The site to be covered on this biotin/lipoyl attachment domain-containing protein from Pseudomonadota posed a problem of mixed charge. Arginines and carboxylates lay close together across its strands and loops, with only a little hydrophobic surface among them, so a binder side chain placed near one charge could easily end up near its opposite too. All structures and binding effects described here were computed, not measured.

The target sequence was: MMDVAVPADVWQDVEPGTEALVEAWLVKEGDRVKAGQVLAKVVIIKANVELTAPAAGVVDRILVAAEETFKAGQPLVRLRPTG

The starting antibody Fv was: VH: EVQLQESGPSLVKPSQTLSLTCSVTGDSITSGIWSWIRKFPGNKLEYMGYIFDDGDAYYHPSLKSRISITRDTSKNQYYLQLNSVTTEDTATYYCASYFLDVWGAGTTVTVSS VL: DIVLTQSPATLSVTPGDSVSLSCRASQSVRDQLHWYQQKSHESPRLLIKYVDELLSGIPSRFSGSGSGTDFTLSINSVETEDFGMYFCQQNDEEPLTFGGGTKLEIK

Predicted complex (target, then binder):
């Protein structure tokens, strides 16, 4: 299992404790995904950020639902790698 | 509502190939990932493998040399083929959804001379 | 392969009793632990996913707890329809594996 979060460098200039928002999921649990595939659209302050799959796999569990907030380092989705 | 039903022979001779069919209703097999599981005498369950929505498959490493999982999207069916069976392959075989939240009724296969 | 060890192998109880079924993993499976019920002449039924999430339609007398390597399924006030086999299952690491089961039977 692989946890996927917004990369730490995206948070570099963001005030600690800031929460981001999952705007939408583009995949559902059980979907097969490719490396680099966009999984979700998130909003950090005023920036739109795409969450991408670090490897090919199957979406096991969405950990933060659409319209919910999350913190830096918090996993958003769990993948089962299929490589 | 998704439903799964296994079909195939109840008796297979050693060294032959076991072939089973899973018929899926209530959803397209191209919209998900589909599994085969078996339960041995003595209540031991084994996850055999699954087939992806594009027809590619994963197999349990211990079965990889003799298992094949395939599909026919026009019939909305997927299949288990197990080659070179022995009496140790006697089990109840289930088809199921990827997350194992929907199961077929199961079909008992006896491998005997 | 991750081995799941269930205990006891058999549990004999009277309806109304409360019980706990154990599942231990040979290595951490985090929260990727699920529970199934199988009654006589039926296929397995998913009861609880991810340790403690009851599926829709499962009675609230069922609950799950634990983490890492030690997990428990609890049934508060067993009813006659609860008798059967109970299996734990992990999907943290392939191959996916099941426990050996606990048989819940009437005393």
């Amino acid at each position: 299992m692989m946890d996927v979060a917004v990369p730490a460098d995206v948070w570099q200039d963001v005030e600690p404790g800031t929460e981001a928002l999952v705007e939408a999921w583009l995949v559902k649990e059980g979907d097969r995904v490719k490396a680099g595939q966009v999984l979700a659209k998130v909003v950090i302050i005023k920036a739109n950020v795409e969450l991408t799959a670090p490897a090919a796999g199957v979406v096991d569990r969405i950990l933060v639902a659409a319209e919910e907030t999350f913190k830096a380092g918090q996993p958003l989705v769990r993948l089962r790698p299929t490589g | 509502e998704v439903q799964l039903q296994e079909s195939g022979p109840s008796l297979v001779k050693p060294s032959q190939t076991l072939s089973l069919t899973c018929s899926v209703t209530g959803d397209s097999i191209t919209s998900g990932i589909w599994s085969w599981i078996r339960k041995f005498p003595g209540n031991k369950l084994e996850y055999m493998g699954y087939i992806f929505d594009d027809g590619d498959a994963y197999y349990h490493p211990s079965l990889k040399s003799r298992i094949s999982i395939t599909r026919d999207t026009s019939k909305n069916q997927y299949y288990l083929q197990l080659n070179s069976v022995t009496t140790e392959d006697t089990a109840t075989y289930y088809c199921a959804s990827y997350f194992l939240d929907v199961w077929g009724a199961g079909t008992t296969v006896t491998v005997s001379s | 392969d991750i081995v799941l060890t269930q205990s006891p192998a058999t549990l004999s109880v009277t309806p109304g009793d409360s019980v706990s079924l154990s599942c231990r993993a040979s290595q951490s499976v985090r929260d990727q632990l699920h529970w199934y019920q199988q009654k006589s002449h039926e296929s397995p039924r998913l009861l609880i996913k991810y340790v403690d999430e009851l599926l829709s339609g499962i009675p609230s007398r069922f609950s799950g707890s634990g983490s890492g390597t030690d997990f428990t399924l609890s049934i508060n006030s067993v009813e006659t329809e609860d008798f059967g086999m109970y299996f734990c299952q992990q999907n943290d690491e392939e191959p996916l594996t099941f426990g050996g089961g606990t048989k819940l039977e009437i005393k």

Numbering is sequential along each chain rather than by an antibody scheme. Binder residues carry VH or VL, and residues without a prefix belong to the target. At the outset, VH covered V58 and reached R32 with two aspartates, while VL met R61, R78, R80 and the acidic D60. Each candidate was built on, and compared with, the template, meaning the best design up to that point.

Candidate VL D31S/N91E, scored against the target, gave a large predicted loss in affinity. VL D31 in CDR-L1 had formed salt bridges with both R61 and R78, and VL N91 in CDR-L3 had hydrogen-bonded to D60 and, through its backbone, to R80. No reliable pose emerged. Serine could not replace the double ion pair, a plausible cost, though the glutamate may have contributed too.

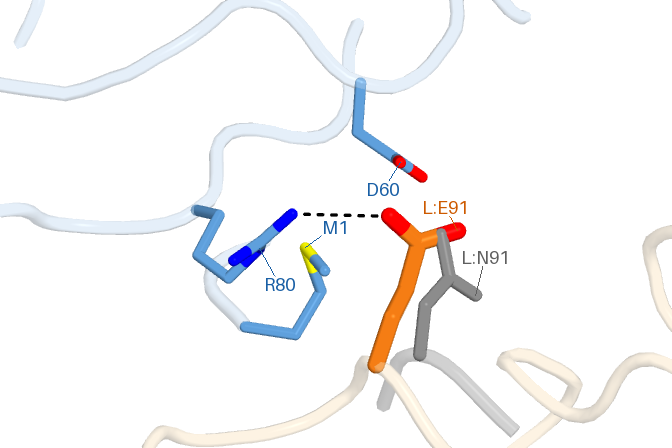
VL N91E near target M1, D60 and R80, with the old side chain gray, the new one orange and target residues blue. These views use one predicted model apiece and draw its polar contacts as dashes; some don't hold up in repeat predictions, and the text doesn't count them.

When VH F52Y/VL Q32E was made, predicted binding stayed put, and the template was kept. The CDR-H2 tyrosine lay against R32, V58 and T82 as the phenylalanine had. VL E32 traded hydrogen bonds to D60 and R78 for a salt bridge with R78 and a like charge beside D60. VH D53 picked up R32, but hydrogen bonds from VL Y50 to D60 and VL D92 to M1 disappeared, so gains and losses may have cancelled.

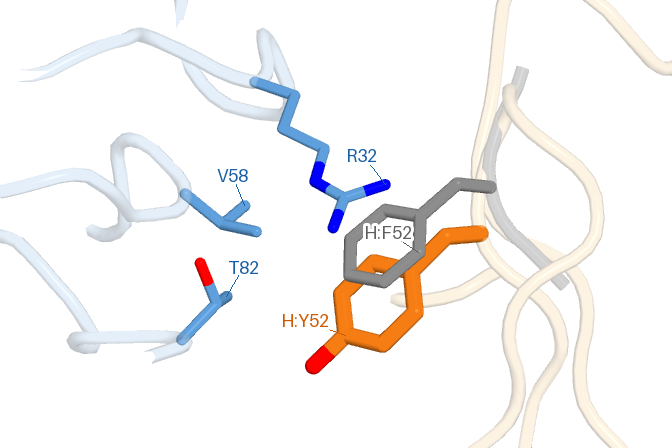
VH F52Y with target R32, V58 and T82.

The binder was next modified through VH D54E/VL N91D, and its predicted affinity rose. The longer acid in CDR-H2 kept the salt bridge with R32. VL D91 gave up the hydrogen bond to D60 and sat near that like charge, but it retained its backbone bond to R80 and added a salt bridge there. That extra ion pair was the likeliest benefit, although the mutations were not separated. This candidate became the template.

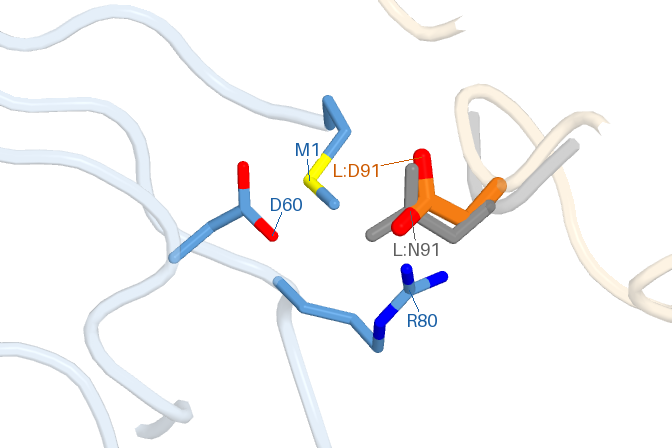
VL N91D with target M1, D60 and R80.

Introduced into this new template, VH F52Y/VL Q32E disfavored binding in the model and was dropped. VL E32 again paired with R78 beside D60, and VL Y50 again lost a hydrogen bond to D60. This time VH Y52 gained a backbone hydrogen bond to R32 but left V58, and VH D56 lost its salt bridge with R32, which may have tipped the balance. The same mutations could evidently fare differently in different backgrounds.

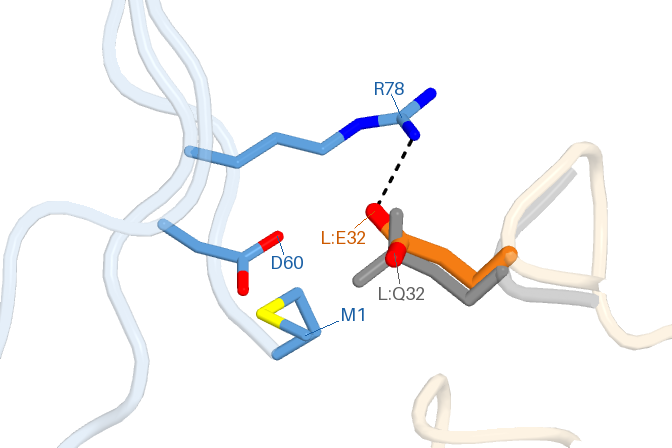
VL Q32E with target M1, D60 and R78.

Candidate VH D56Y/VL R30V/E53F/L96P showed a large loss in computed affinity and could not be placed with confidence. Three salt bridges were removed at once: VH D56 with R32, VL R30 with D3, and VL E53 with R61. Uncharged replacements presumably left those partners poorly compensated, while proline at VL 96, which had only grazed R80, may have strained CDR-L3.

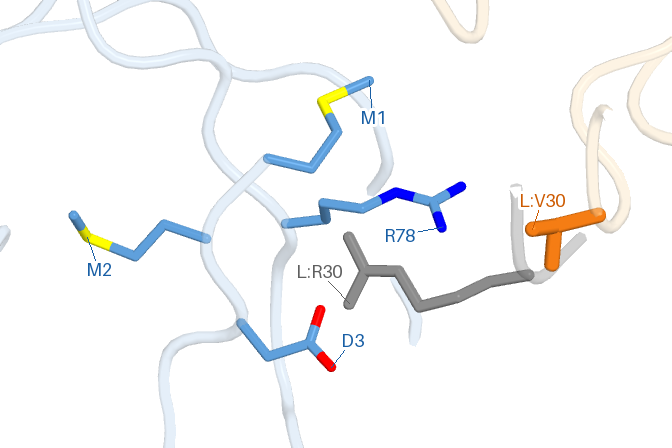
VL R30V with target M1, M2, D3 and R78.

With VH Y50G/VL D31E, expected binding went down sharply, and the pose was uncertain. VH Y50 had hardly contacted T82, but replacing a ring with glycine could have undermined CDR-H2. The glutamate preserved the charge of VL D31, yet its extra methylene may have spoiled the fit between R61 and R78. Either could account for the result.

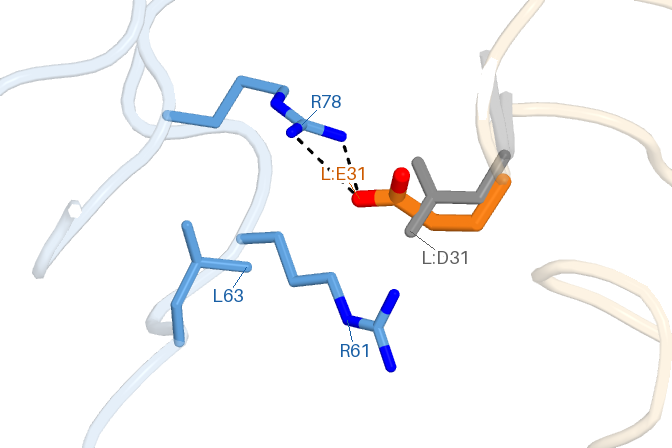
VL D31E with target R61, L63 and R78.

VH F52N/D56E altered two positions in CDR-H2, and predicted affinity fell. The ring's packing on R32, V58 and T82 and the aspartate's salt bridge with R32 gave way to glancing contacts with T82. VH D53 took over R32 and VH Y58 settled against T82, but VH I33 left V58, VH F99 left E29, and VL D91 lost its backbone bond to R80. The new contacts apparently could not make up for this wider loosening.

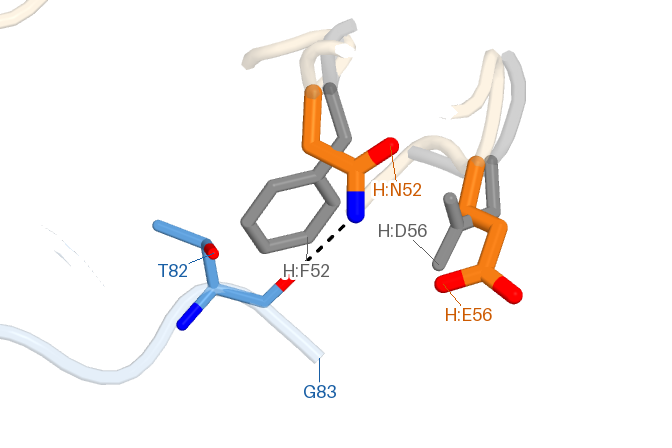
VH F52N/D56E with target T82 and G83, the old binder laid onto the new pose.

VL Q32E/D92E, within CDR-L1 and CDR-L3, favored binding in the prediction and was carried forward. As before, VL E32 formed a salt bridge with R78 while sitting near D60, and VL Y50 lost a hydrogen bond to D60. VL E92 kept the aspartate's backbone-to-backbone bond with M1. VH F52 was still present and the VH D56 salt bridge survived, so the new ion pair may have come more cheaply, though VL D92E could also have helped.

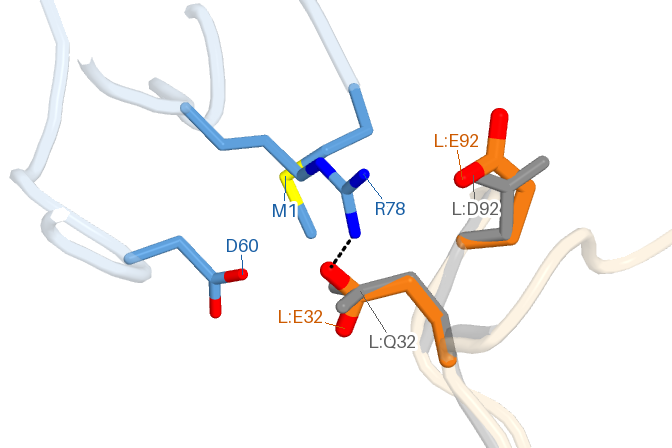
VL Q32E/D92E with target M1, D60 and R78.

Scoring candidate VH F52Y/D53P gave essentially no change in predicted affinity, and it was not adopted. The tyrosine held R32 and T82 but not V58. Neither aspartate nor proline at VH 53 made a lasting contact, so the loop seemed to tolerate the pair without profiting from it.

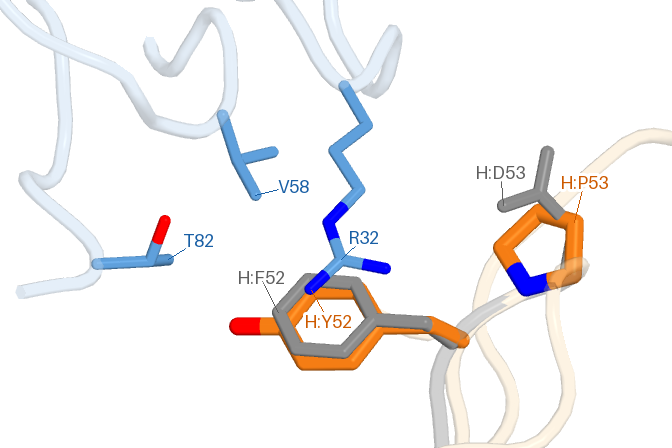
VH F52Y/D53P with target R32, V58 and T82.

If VH F52R/E54D/Y98L/VL Y50V was made instead, modelled binding dropped steeply and no dependable pose remained. Three aromatic residues went together: VH F52 from R32, V58 and T82, VH Y98 from V58 and R80, and VL Y50 from R61 and the D60 backbone. The incoming arginine would probably also have faced R32. The return to aspartate at VH 54 was less suspect, since it had paired with R32 originally.

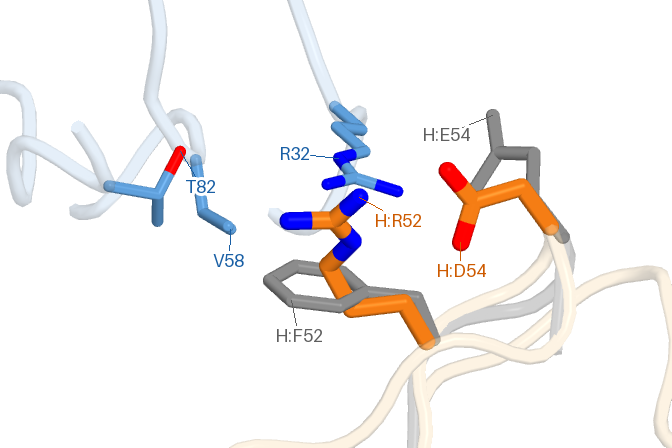
VH F52R/E54D with target R32, V58 and T82, the variant laid onto the earlier design's pose.

Through VH Y98D/VL L96D, both third loops acquired an acid, and computed affinity fell a long way. The new aspartates did find partners, R32 for VH and R80 for VL, but in a shifted pose. VH D27 and VH S31 now engaged R32, while VH E54 lost it and VH F52 came off both R32 and V58. Additional salt bridges seemed a poor exchange for the aromatic packing around V58.

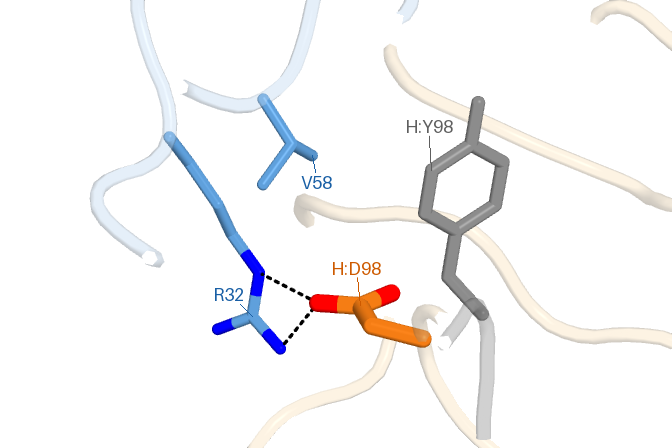
VH Y98D with target R32 and V58, the old binder laid onto the new pose.

The combination VH E54D/VL R30Q/E32S/D91R was predicted to disfavor binding strongly. VH D54 still paired with R32, but VL Q30 and VL S32 gave up the salt bridges with D3 and R78. VL R91 paired with D60 at the expense of both interactions with R80. Although VH Y50 and VL E94 moved in on R80 and VL Y50 regained its bond to D60, satisfying D60 apparently did not repay the pairs surrendered.

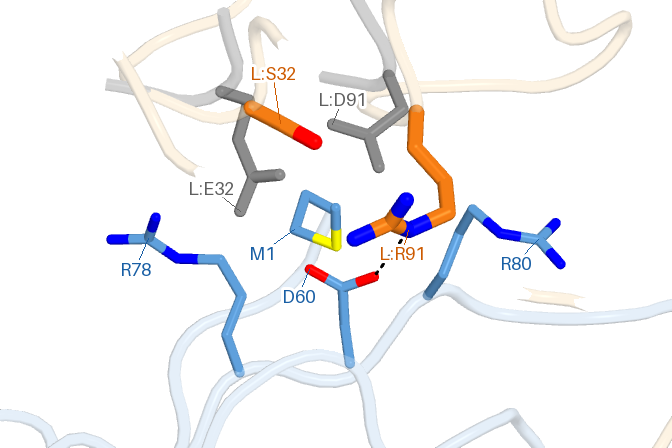
VL D91R/E32S with target M1, D60, R78 and R80.

For candidate VH F52W/D56R/VL R30E/D31N, the prediction was a large loss in affinity, with no trustworthy pose. Two charge reversals would have set arginine against R32 and glutamate against D3, while asparagine neutralized the acid shared by R61 and R78. Those mismatches seemed explanation enough, leaving the bulkier tryptophan unjudged.

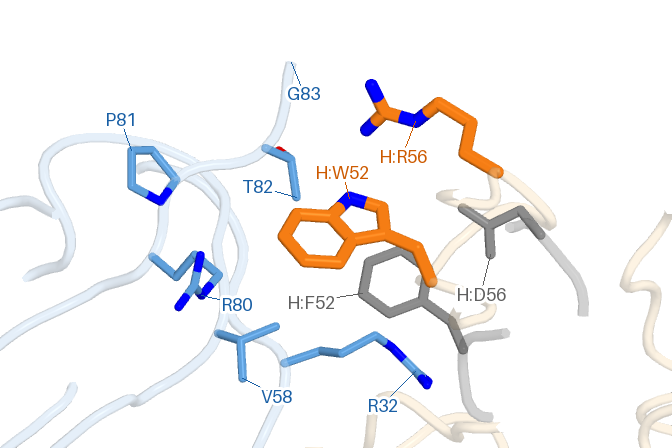
VH F52W/D56R with target R32, V58, R80, P81, T82 and G83.

When VH E54P/VL D91P was made, predicted binding went down heavily. VH P54 only brushed R32, and VH F52 slipped off V58. VL P91 kept the backbone hydrogen bond to R80 but could not form the salt bridge. Removing a like charge beside D60 did not rescue it, suggesting that the carboxylates mattered, though proline's backbone restraint may also have hurt.

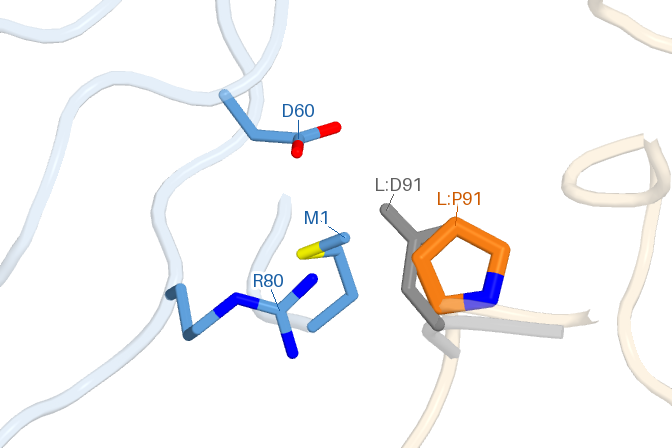
VL D91P with target M1, D60 and R80.

VH D56S/Y98N introduced two small polar side chains, and expected affinity fell markedly. Neither maintained a contact. The salt bridge with R32 was gone, as were the CDR-H3 tyrosine's packing on V58 and hydrogen bond to R80, and VL D91 lost its backbone bond to R80. Polarity without the original charge or reach appeared insufficient.

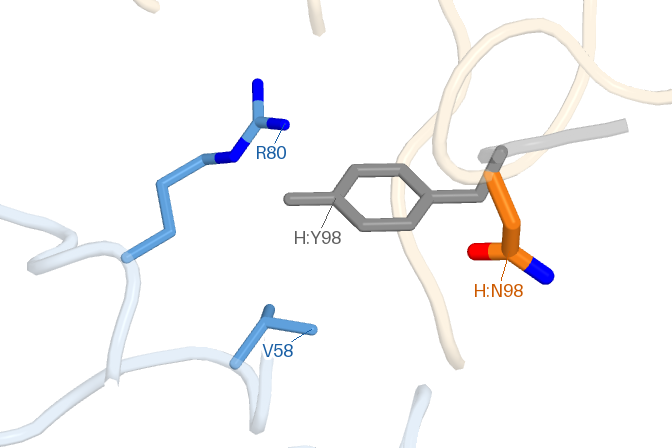
VH Y98N with target V58 and R80.

VL E32D/Y50F, two conservative mutations in the binding region, strongly disfavored binding in the model. The shorter acid still paired with R78 near D60, and the CDR-L2 ring still rested on R61. The one evident loss was the hydrogen bond from VL Y50 to the D60 backbone. That pointed to the tyrosine hydroxyl, although a poorer ion-pair geometry could not be excluded.

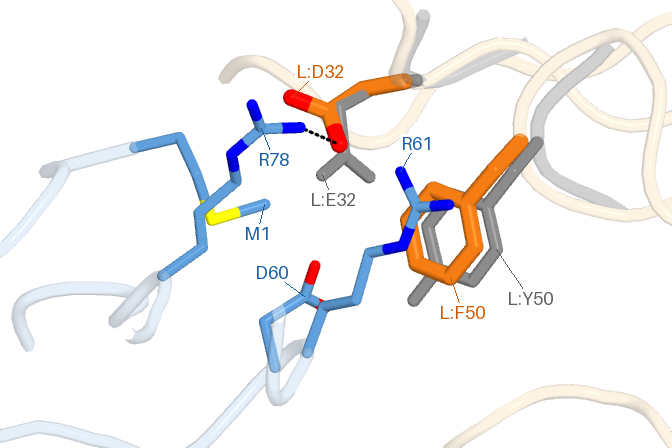
VL E32D/Y50F with target M1, D60, R61 and R78.

Candidate VH F52Y/D53P/VL L33V/L96S yielded a predicted gain in affinity and became the template. VH Y52 packed only on R32, and the other three new residues made no steady contact. Elsewhere, VL Y50 recovered its second hydrogen bond to D60 and VL E94 formed a salt bridge with R80, while the bonds from VH Y98 to R80 and VL E92 to M1 lapsed. Because the VH pair alone had been neutral on the same template, the VL pair seemed to make the difference, perhaps by letting neighboring side chains settle differently.

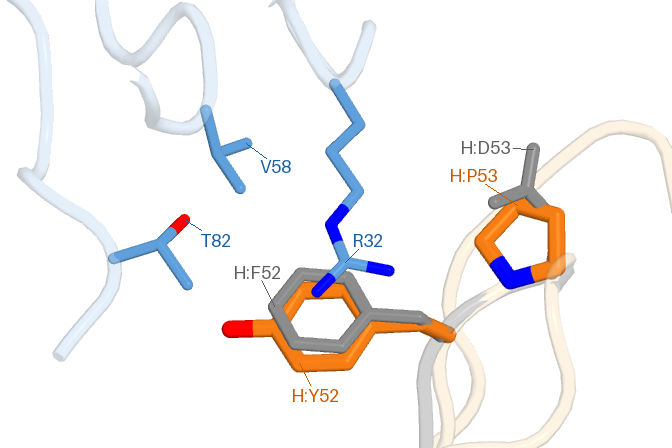
VH F52Y/D53P with target R32, V58 and T82.

With VH I33V/D56Y/VL E53D/E94D, computed binding went down steeply. The shorter valine in CDR-H1 scarcely reached V58, VH Y56 forfeited the salt bridge with R32, and VL D53 no longer held R61. Only VL D94 kept its ion pair, with R80. Tyrosines at VH 50, 52 and 98 gained contacts with R80 or V58, but probably too little to offset two missing salt bridges and weakened CDR-L3 contacts.

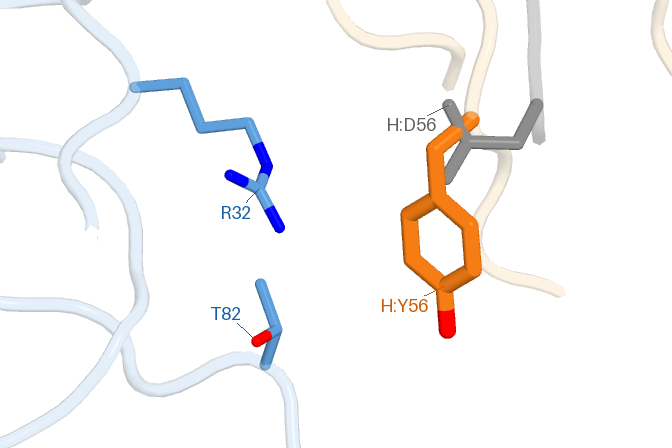
VH D56Y with target R32 and T82.

The best design overall therefore carried VH F52Y/D53P/D54E and VL Q32E/L33V/N91D/D92E/L96S. It was predicted to bind far better than the starting Fv, with a confidently modelled interface.

Its sequence was: VH: EVQLQESGPSLVKPSQTLSLTCSVTGDSITSGIWSWIRKFPGNKLEYMGYIYPEGDAYYHPSLKSRISITRDTSKNQYYLQLNSVTTEDTATYYCASYFLDVWGAGTTVTVSS VL: DIVLTQSPATLSVTPGDSVSLSCRASQSVRDEVHWYQQKSHESPRLLIKYVDELLSGIPSRFSGSGSGTDFTLSINSVETEDFGMYFCQQDEEEPSTFGGGTKLEIK

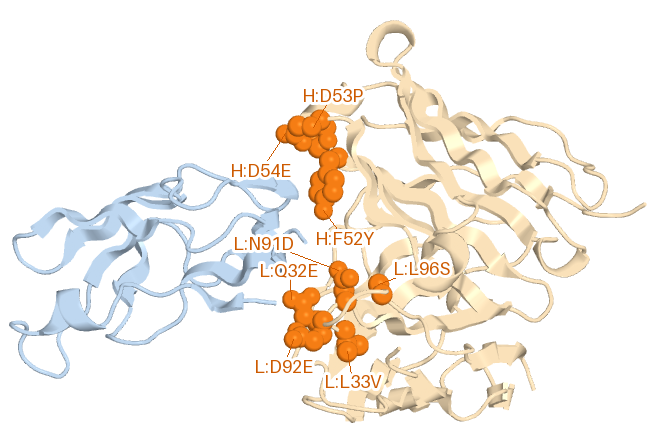
The whole final complex, with the target pale blue, the binder pale orange and side chains that differ from the start as orange spheres.

Taken together, the predictions favored a carboxylate for each of the target's arginines: VH E54 and VH D56 for R32, VL D31 for R61 and R78, VL E53 for R61, VL E32 for R78, and VL D91 and VL E94 for R80. Acids near D60 were tolerated when they also reached an arginine, and VL R30 supplied the positive partner for D3. Among these charges, the favored design placed VH I33 and VH Y98 on V58, an aromatic ring at VH 52 on R32, and the never-mutated VH F99 across E29, G30 and D60. VL Y50 offered both a ring for R61 and a hydroxyl for D60, while a small residue at VL 96, together with VL V33, seemed to help indirectly.

The predictions argued against removing or reversing paired charges, trading the contacting aromatics for small or charged side chains, and assuming that aspartate and glutamate were interchangeable. Every candidate that altered VL D31, VL Y50, VH D56 or VH Y98 fared worse, although always alongside other mutations. New acids were favored where they reached an arginine from the existing pose and left the surrounding packing largely intact.